The starting design is a nanobody modeled against a DUF3303 domain-containing protein from Actinomycetota. All structures and binding effects described here are computed, and none has been checked by experiment.

Target sequence: MLFHITHTHDEHTCPAHNDEVMSKTFAIVVDTLKENVNEVLGAWVDPPGHQFFFVVDADDTAQIFAGLFPVFDVGTAQVKPVGDFAAMMELRKELTS

Starting nanobody: DVQLVESGGGLVQPGGSLRLSCAASGRDFSDDLMGWFRQAPGKEREFVVAILDKYILKDAVSLEGRFTISRDNAKNTVYLQINSLRPEDTAVYYCASTEEPDFEPGTTEGLFDYWGQGTLVTVSS

Modelled complex:
């Protein structure tokens, strides 16, 4: 199942101005996600907005919790199940034919 | 009457290895988030590693590869294997657990409801 993840930090935990925070948390989070979820489809940053974005394939949210653990105490994560748009459009064709 | 009891601490040489045990009692802990923390003299308690089901929760410290967590659900026991011991690993090691990890924003330490008394690991220099 696909999940969209938004991780939000604030100016106190922002890695852009703190190399130690960056190396201990945000620099490793993609690797820990890859170790714990089925696939990491993308990772993006919005530095002015203090946000990181991920799309992952996982069987349950426990995999996502384990993958995001390096950044657990430096921000807040929102985890939302999402659908593949192309797959949804293909299903729509099948149901309306 | 939940109780966590750590054991296996002691004096070890640099480069040595040690296995700590955390015996849990009072109920079944198979579904708990179980974790290890440590507190060196004059420092704040820090997270080492945790296990939830088959998933290993790591941070920069545990990603160095010197710390391995495992559990034996039949014995209601969690283990911490520490390899390549260094003087900076000298600390009191604590076992911790929670039935229902709260995924809300907070500290890693705040996830855990129950704590043991700790076991002292001393690495001689």
């Amino acid at each position: 199942m696909l999940f969209h993840i938004t991780h939000t930090h604030d100016e106190h935990t922002c890695p852009a101005h703190n190399d130690e925070v960056m190396s201990k948390t945000f620099a490793i989070v993609v690797d820990t996600l890859k170790e714990n979820v089925n696939e990491v489809l993308g990772a993006w940053v919005d530095p002015p907005g203090h946000q990181f974005f991920f799309v992952v394939d996982a069987d349950d949210t426990a995999q996502i919790f384990a993958g995001l653990f390096p950044v657990f105490d430096v921000g807040t994560a929102q985890v939302k199940p999402v659908g593949d748009f192309a797959a949804m459009m293909e299903l729509r064709k099948e149901l309306t034919s | 009457d939940v109780q966590l009891v750590e054991s296996g601490g002691g004096l070890v040489q640099p480069g040595g290895s040690l296995r700590l045990s955390c015996a849990a009692s009072g109920r079944d802990f198979s579904d708990d988030l179980m974790g290890w923390f440590r507190q060196a003299p004059g420092k704040e308690r820090e997270f080492v590693v945790a296990i939830l089901d088959k998933y290993i929760l790591k941070d920069a410290v545990s990603l160095e590869g010197r710390f391995t967590i495992s559990r034996d659900n039949a014995k209601n026991t969690v283990y911490l294997q520490i390899n390549s011991l260094r003087p900076e690993d000298t600390a009191v090691y604590y076992c911790a657990s929670t039935e229902e990890p709260d995924f809300e924003p907070g500290t890693t330490e705040g996830l855990f409801d129950y704590w043991g008394q700790g076991t002292l690991v001393t690495v001689s220099s």

Residues are numbered sequentially along each chain, not by an antibody scheme. The nanobody sits on a target helix and the loop and strand that follow it. From its CDR2 loop, Leu52 and Tyr55 rest on target Ala62, with Tyr55 also reaching Gln63, while Leu57 covers Phe65, Ala66 and Phe69. From CDR3, Phe103 meets target Phe65, Pro105 meets Thr76, Thr108 meets Phe69, and Leu111 lies against Phe65 and Phe72. Framework residues Phe47 and Ala60 touch target Phe69 and Lys24, respectively.

Each design is made from, and compared with, the best one so far, called the template.

## Design 1: position 57

What happens when the binder's leucine 57 is changed to tyrosine?

The change is predicted to be neutral, and the template stays. Leu57 covers a hydrophobic patch formed by target Phe65, Ala66 and Phe69. An aromatic ring could plausibly do the same, but the variant's pose is too uncertain to tell.

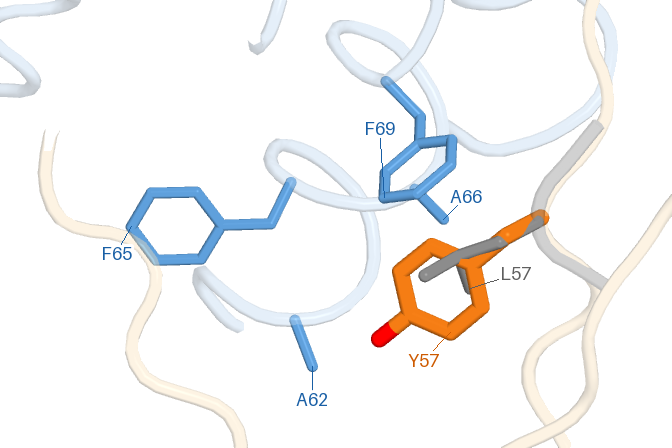
Leucine 57 to tyrosine near target Ala62, Phe65, Ala66 and Phe69, with the old side chain gray, the new one orange and the target's residues blue. Dashes in these pictures mark polar contacts in a single prediction; the text goes by what most predictions agree on, which may be fewer bonds.

## Design 2: position 111

How does changing leucine 111 to tryptophan in CDR3 affect the design?

Predicted binding is weaker, so the change is dropped. Leu111 fits against target Phe65 and Phe72. Tryptophan is also hydrophobic but may be too bulky here, although no reliable pose is available to confirm this.

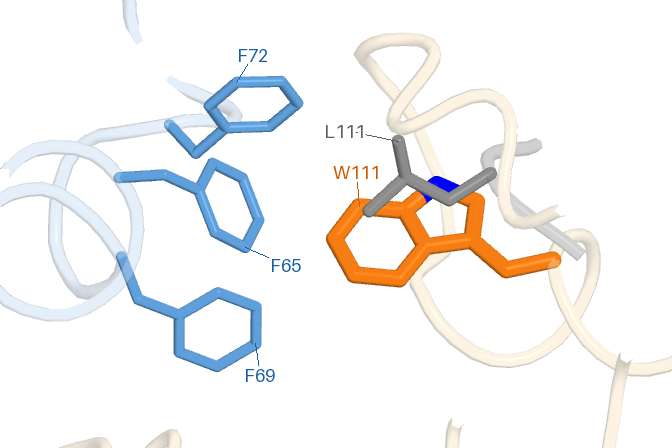
Leucine 111 to tryptophan beside target Phe65, Phe69 and Phe72.

## Design 3: positions 57 and 111

What if leucine 57 to tyrosine is paired with leucine 111 to phenylalanine?

This design is a poorer predicted binder and is set aside. Both leucines touch target Phe65, and neither replacement can be placed with confidence. Since Tyr57 alone appears neutral, suspicion falls on Phe111, or on crowding when both rings are present.

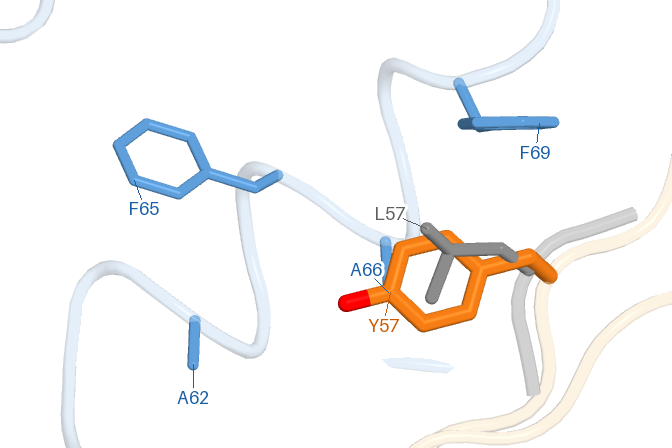
Leucine 57 to tyrosine, with target Ala62, Phe65, Ala66 and Phe69.

## Design 4: position 104

Does changing glutamate 104 to tyrosine in CDR3 make a difference?

Predicted binding is about the same, and the template is retained. Glu104 only grazes target Phe72, so there may be little to lose. The variant's pose is uncertain and offers no evidence of new packing.

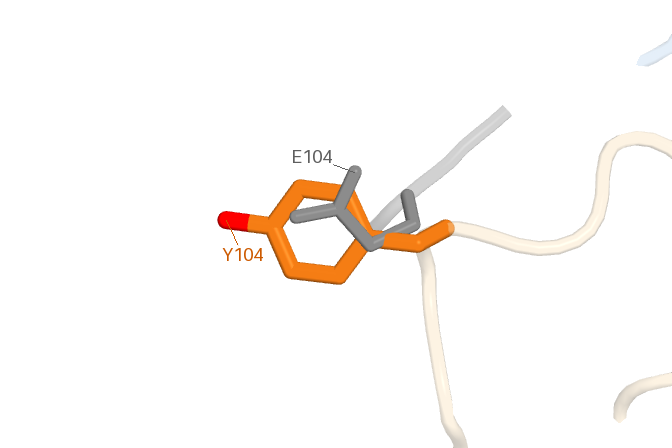
Glutamate 104 to tyrosine, with no target residue close enough to be drawn.

## Design 5: positions 105 and 111

How does the binder fare with proline 105 to lysine and leucine 111 to proline?

It is predicted to bind more weakly, and neither change is kept. In the template, Pro105 rests on target Thr76, and Leu111 on Phe65 and Phe72. Moving a proline could reshape CDR3 as well as remove leucine's packing, but without a dependable pose or separate changes, the cause stays open.

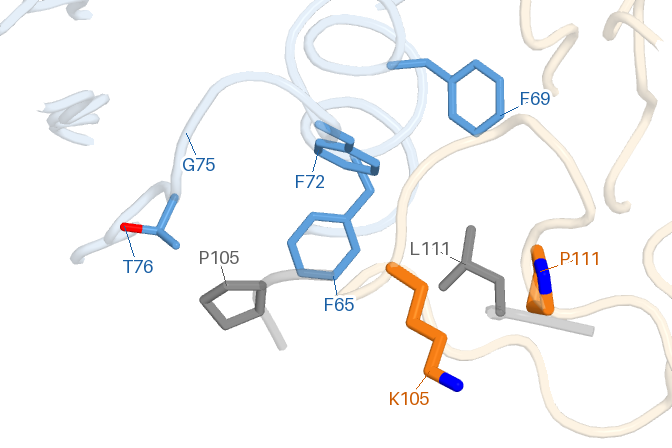
Proline 105 to lysine and leucine 111 to proline, near target Phe65, Phe69, Phe72, Gly75 and Thr76.

## Design 6: position 107

What comes of changing threonine 107 to isoleucine in CDR3?

The change is expected to hurt and is discarded. Thr107 just brushes target Phe72 and Asp73, and the variant has no trustworthy pose. Such light contacts do not explain the loss.

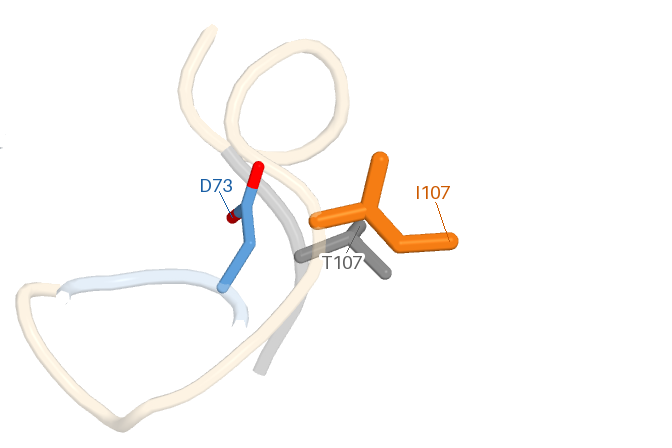
Threonine 107 to isoleucine next to target Asp73.

## Design 7: positions 28 and 111

What is the effect of aspartate 28 to threonine together with leucine 111 to aspartate?

The pair is predicted to be deleterious, so the template stands. Asp28, in CDR1, has no lasting target contact, whereas Leu111 lies against target Phe65 and Phe72. Putting a charge against those rings is the likelier problem, though the changes are not separated and the pose is uncertain.

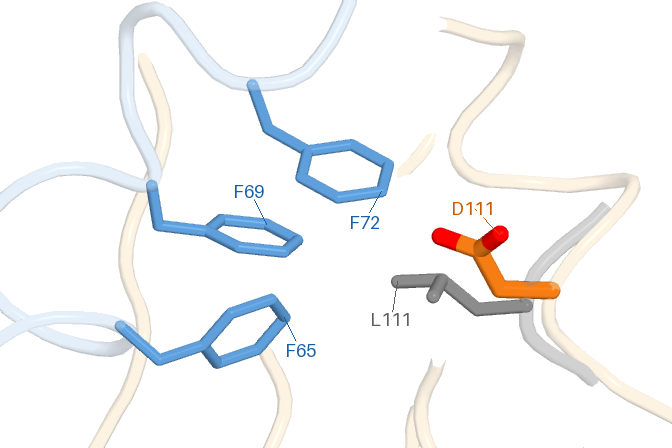
Leucine 111 to aspartate, laid onto the earlier design's pose, with target Phe65, Phe69 and Phe72.

## Design 8: position 108

How does threonine 108 to valine in CDR3 compare with the template?

It is predicted to be neutral and is not adopted. Valine swaps threonine's hydroxyl for a methyl group, keeps the contact with target Phe69, and also touches Phe72 and Asp73. The wider contact brings no evident benefit.

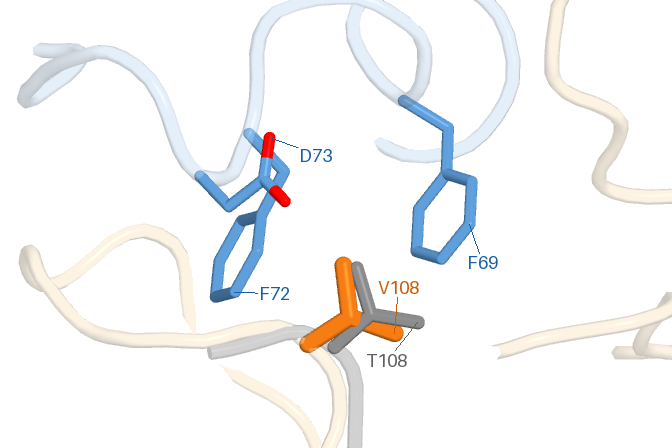
Threonine 108 to valine beside target Phe69, Phe72 and Asp73.

## Design 9: position 108

What about changing threonine 108 to serine?

Predicted binding is essentially unchanged, and threonine stays. Serine still meets target Phe69, and its backbone forms a hydrogen bond to Asp73. The position seems to accept small side chains, whether polar or not.

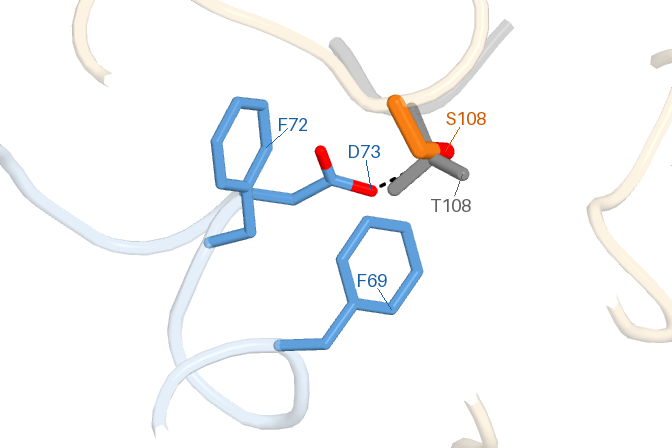
Threonine 108 to serine beside target Phe69, Phe72 and Asp73.

## Design 10: position 53

What follows from changing aspartate 53 to arginine in CDR2?

The design is predicted to bind more tightly and becomes the template. Asp53 has no stable target contact, but the long, positive arginine forms a salt bridge with target Asp60, just before the helix. Replacing a like charge with an opposite one probably explains the gain. The binder's Tyr55 also settles against Asp60, and its Phe103 gains contacts with target Leu68 and Ala77.

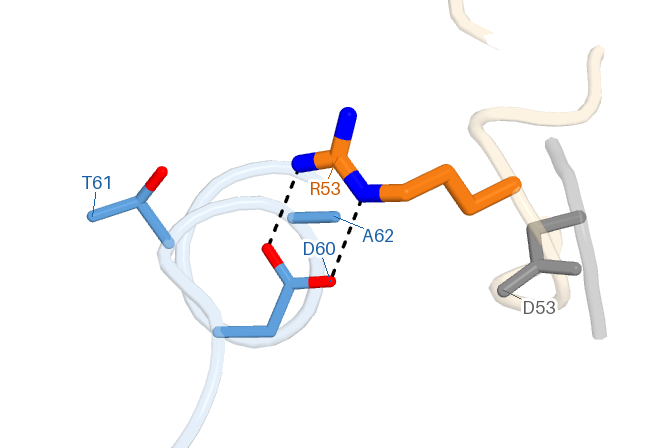
Aspartate 53 to arginine near target Asp60, Thr61 and Ala62.

## Design 11: positions 52 and 57

What happens with leucine 52 to threonine and leucine 57 to methionine, both in CDR2?

Predicted binding is far weaker, and both leucines are retained. In the template, Leu52 covers target Ala62 and Phe65, while Leu57 covers Ala66 and Phe69. A shorter, polar threonine and a more flexible methionine may loosen this hydrophobic seam. The pose is unreliable, however, and neither change can be singled out.

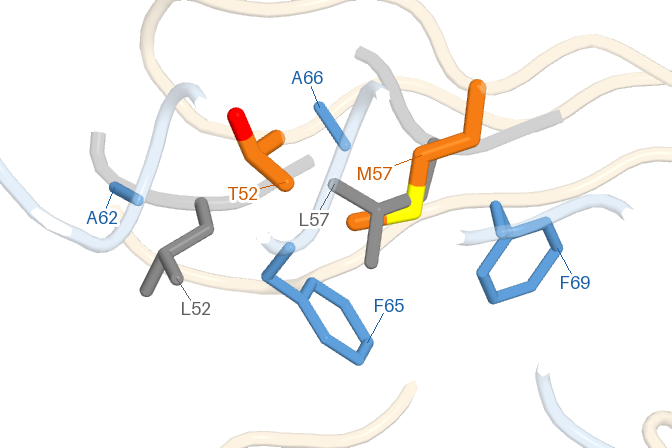
Leucine 52 to threonine and leucine 57 to methionine, by target Ala62, Phe65, Ala66 and Phe69.

## Design 12: positions 53 and 101

How do arginine 53 to serine and proline 101 to threonine play out together?

They give a poorer predicted binder and are not carried forward. The salt bridge to target Asp60 disappears, as does the packing of Pro101, in CDR3, on target Phe65. Neither new residue holds a contact, and the binder's Leu52 and Phe103 lose touch with target Ala62 and Leu68, respectively. New interactions, including a salt bridge from binder Lys58 to target Glu35, apparently fail to compensate.

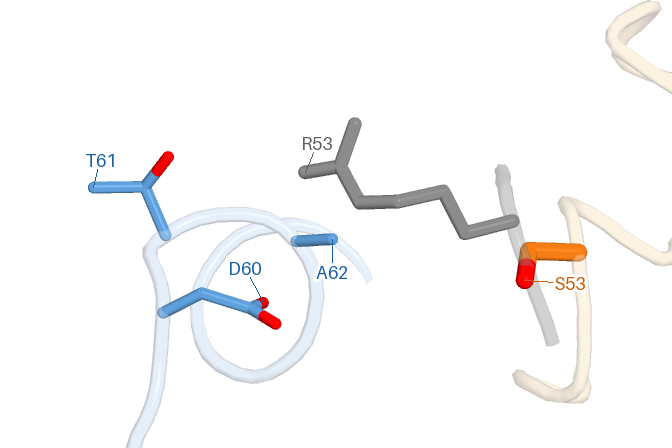
Arginine 53 to serine near target Asp60, Thr61 and Ala62.

## Design 13: positions 101 and 102

What results from proline 101 to tyrosine combined with aspartate 102 to serine?

Predicted binding is stronger, and this design takes over as the template. Where proline touches target Phe65, tyrosine spreads across Thr61, Ala62 and Phe65, and hydrogen-bonds to Thr61 and the backbone of Ala62. Ser102, like the aspartate, only skims Phe65 and Phe72. The contacts point to tyrosine's ring and hydroxyl, but no variant isolates their effect. The gain comes even though binder Tyr55 leaves target Asp60 and binder Phe103 leaves target Leu68.

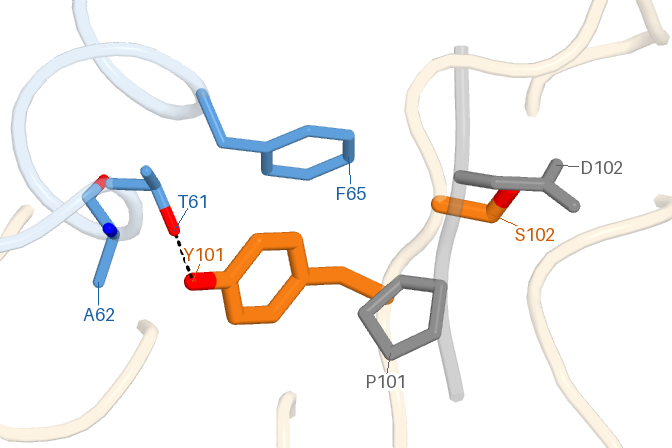
Proline 101 to tyrosine and aspartate 102 to serine, with target Thr61, Ala62 and Phe65.

## Design 14: position 102

Does changing serine 102 to tyrosine alter the picture?

The change is predicted to be neutral, so serine remains. Tyrosine lies against target Phe72, which serine hardly reaches, and binder Phe103 gains packing on target Leu68 and a backbone hydrogen bond with Ala77. Why these additions bring no advantage is unclear.

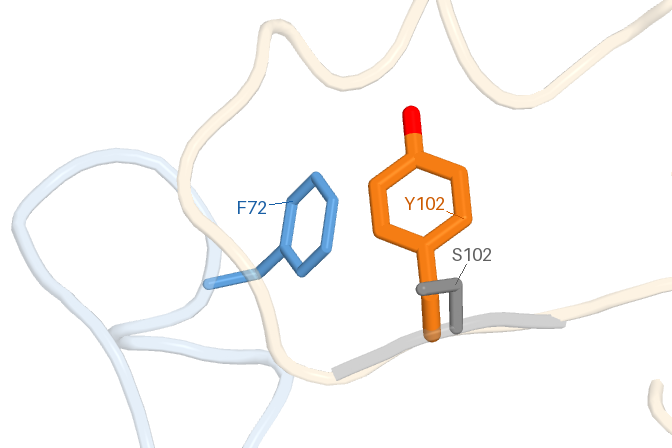
Serine 102 to tyrosine beside target Phe72.

## Design 15: position 57

How does the design respond to leucine 57 to isoleucine?

It is predicted to bind about as well, and the template is unchanged. Isoleucine covers the same target residues, Phe65, Ala66 and Phe69. Binder Leu33 gains contact with Phe65 as Leu111 loses it, and Phe103 engages target Leu68 and the Ala77 backbone. The similar side chain seems to rearrange the packing without improving it.

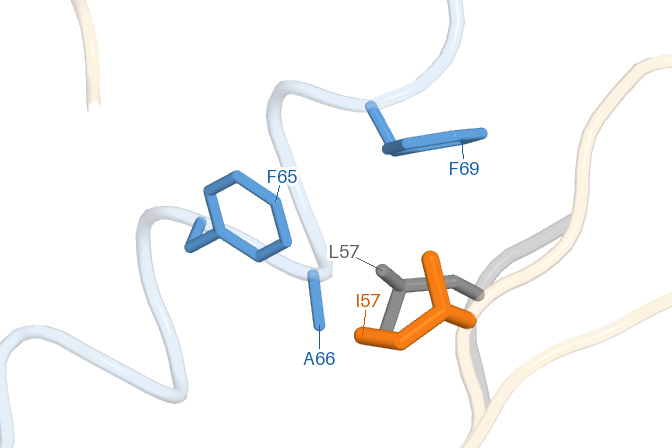
Leucine 57 to isoleucine against target Phe65, Ala66 and Phe69.

## Design 16: positions 57 and 103

What is the outcome of leucine 57 to aspartate with phenylalanine 103 to leucine?

The pair is predicted to be strongly deleterious and is dropped. Aspartate brings a charge to the hydrophobic patch of target Phe65, Ala66 and Phe69. Phe103 sits between helix and strand, against target Thr61, Ile64, Phe65, Ala77 and Val79, a space leucine may underfill. Either could be responsible, and the variant's pose cannot be trusted.

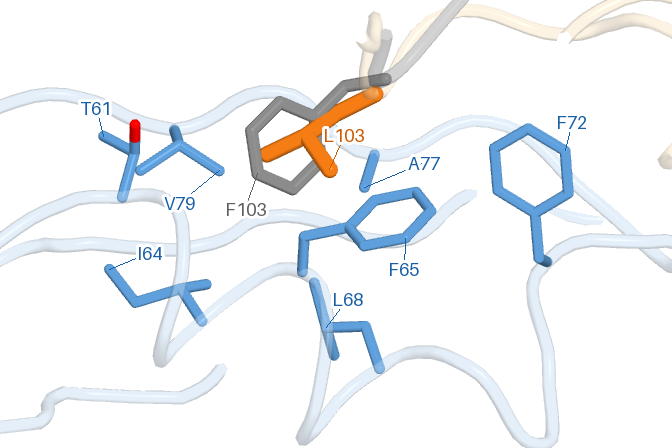
Phenylalanine 103 to leucine among target Thr61, Ile64, Phe65, Leu68, Phe72, Ala77 and Val79.

## Design 17: position 105

What does changing proline 105 to arginine do?

The change is expected to help, and it enters the template. Proline simply rests on target Thr76. Arginine extends along Asp73, Val74 and Gly75, forms a salt bridge with Asp10 and hydrogen-bonds to the Asp73 backbone. Its own backbone, which unlike proline's can donate a hydrogen bond, bonds with Thr76.

Nearby, binder Phe103 and Gly106 form backbone hydrogen bonds with target Ala77 and Phe72, respectively, and Phe103 regains Leu68. Charge pairing and a better backbone fit probably both contribute. Lysine here in design 5 came with Pro111, so that result is no fair test of a positive charge.

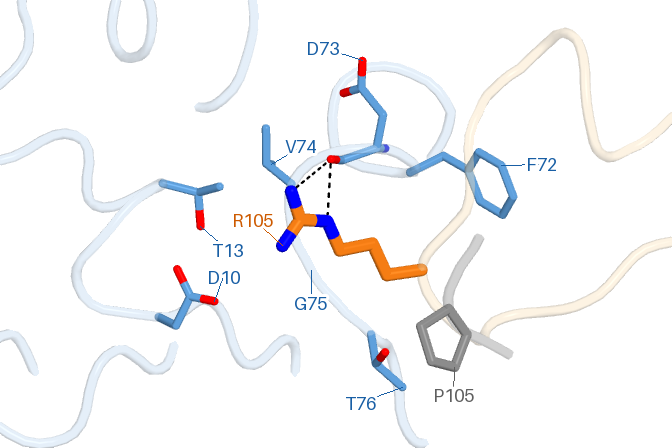
Proline 105 to arginine among target Asp10, Thr13, Phe72, Asp73, Val74, Gly75 and Thr76.

## What the target wants

Design 17 is the best overall, carrying Arg53, Tyr101, Ser102 and Arg105. It is a far better predicted binder than the starting design, though its modeled interface is only moderately certain.

Final nanobody: DVQLVESGGGLVQPGGSLRLSCAASGRDFSDDLMGWFRQAPGKEREFVVAILRKYILKDAVSLEGRFTISRDNAKNTVYLQINSLRPEDTAVYYCASTEEYSFERGTTEGLFDYWGQGTLVTVSS

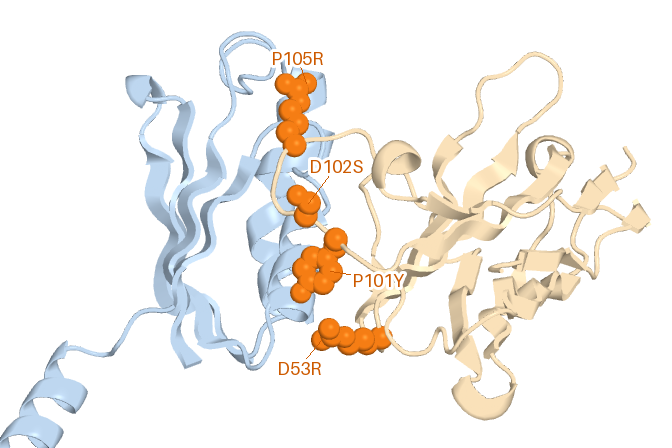
The final complex, with the target pale blue, the binder pale orange and side chains that differ from the start shown as orange spheres.

The predictions favor a hydrophobic center over target Ala62, Phe65, Ala66, Phe69 and Phe72. The binder supplies it with leucines at 52, 57 and 111, supported by Phe47 and Tyr55, while Phe103 fills the space between helix and strand. Position 57 also tolerates isoleucine and, less certainly, tyrosine.

Around that center, the models favor arginines at binder positions 53 and 105, paired with target Asp60 and Asp10, and a CDR3 backbone that can hydrogen-bond along the target's loop and strand. Tyrosine at 101, introduced alongside Ser102, offers both packing and hydrogen bonds to the helix. Positions 102, 104 and 108 appear tolerant, and extra contacts at 102 and 108 bring no predicted gain.

The predictions argue against replacing Leu111, since every design that does so fares worse, and against isoleucine at 107. With the caveat that the evidence comes from paired changes, they also discourage shrinking Leu52 or Phe103 and placing a negative charge on the hydrophobic center.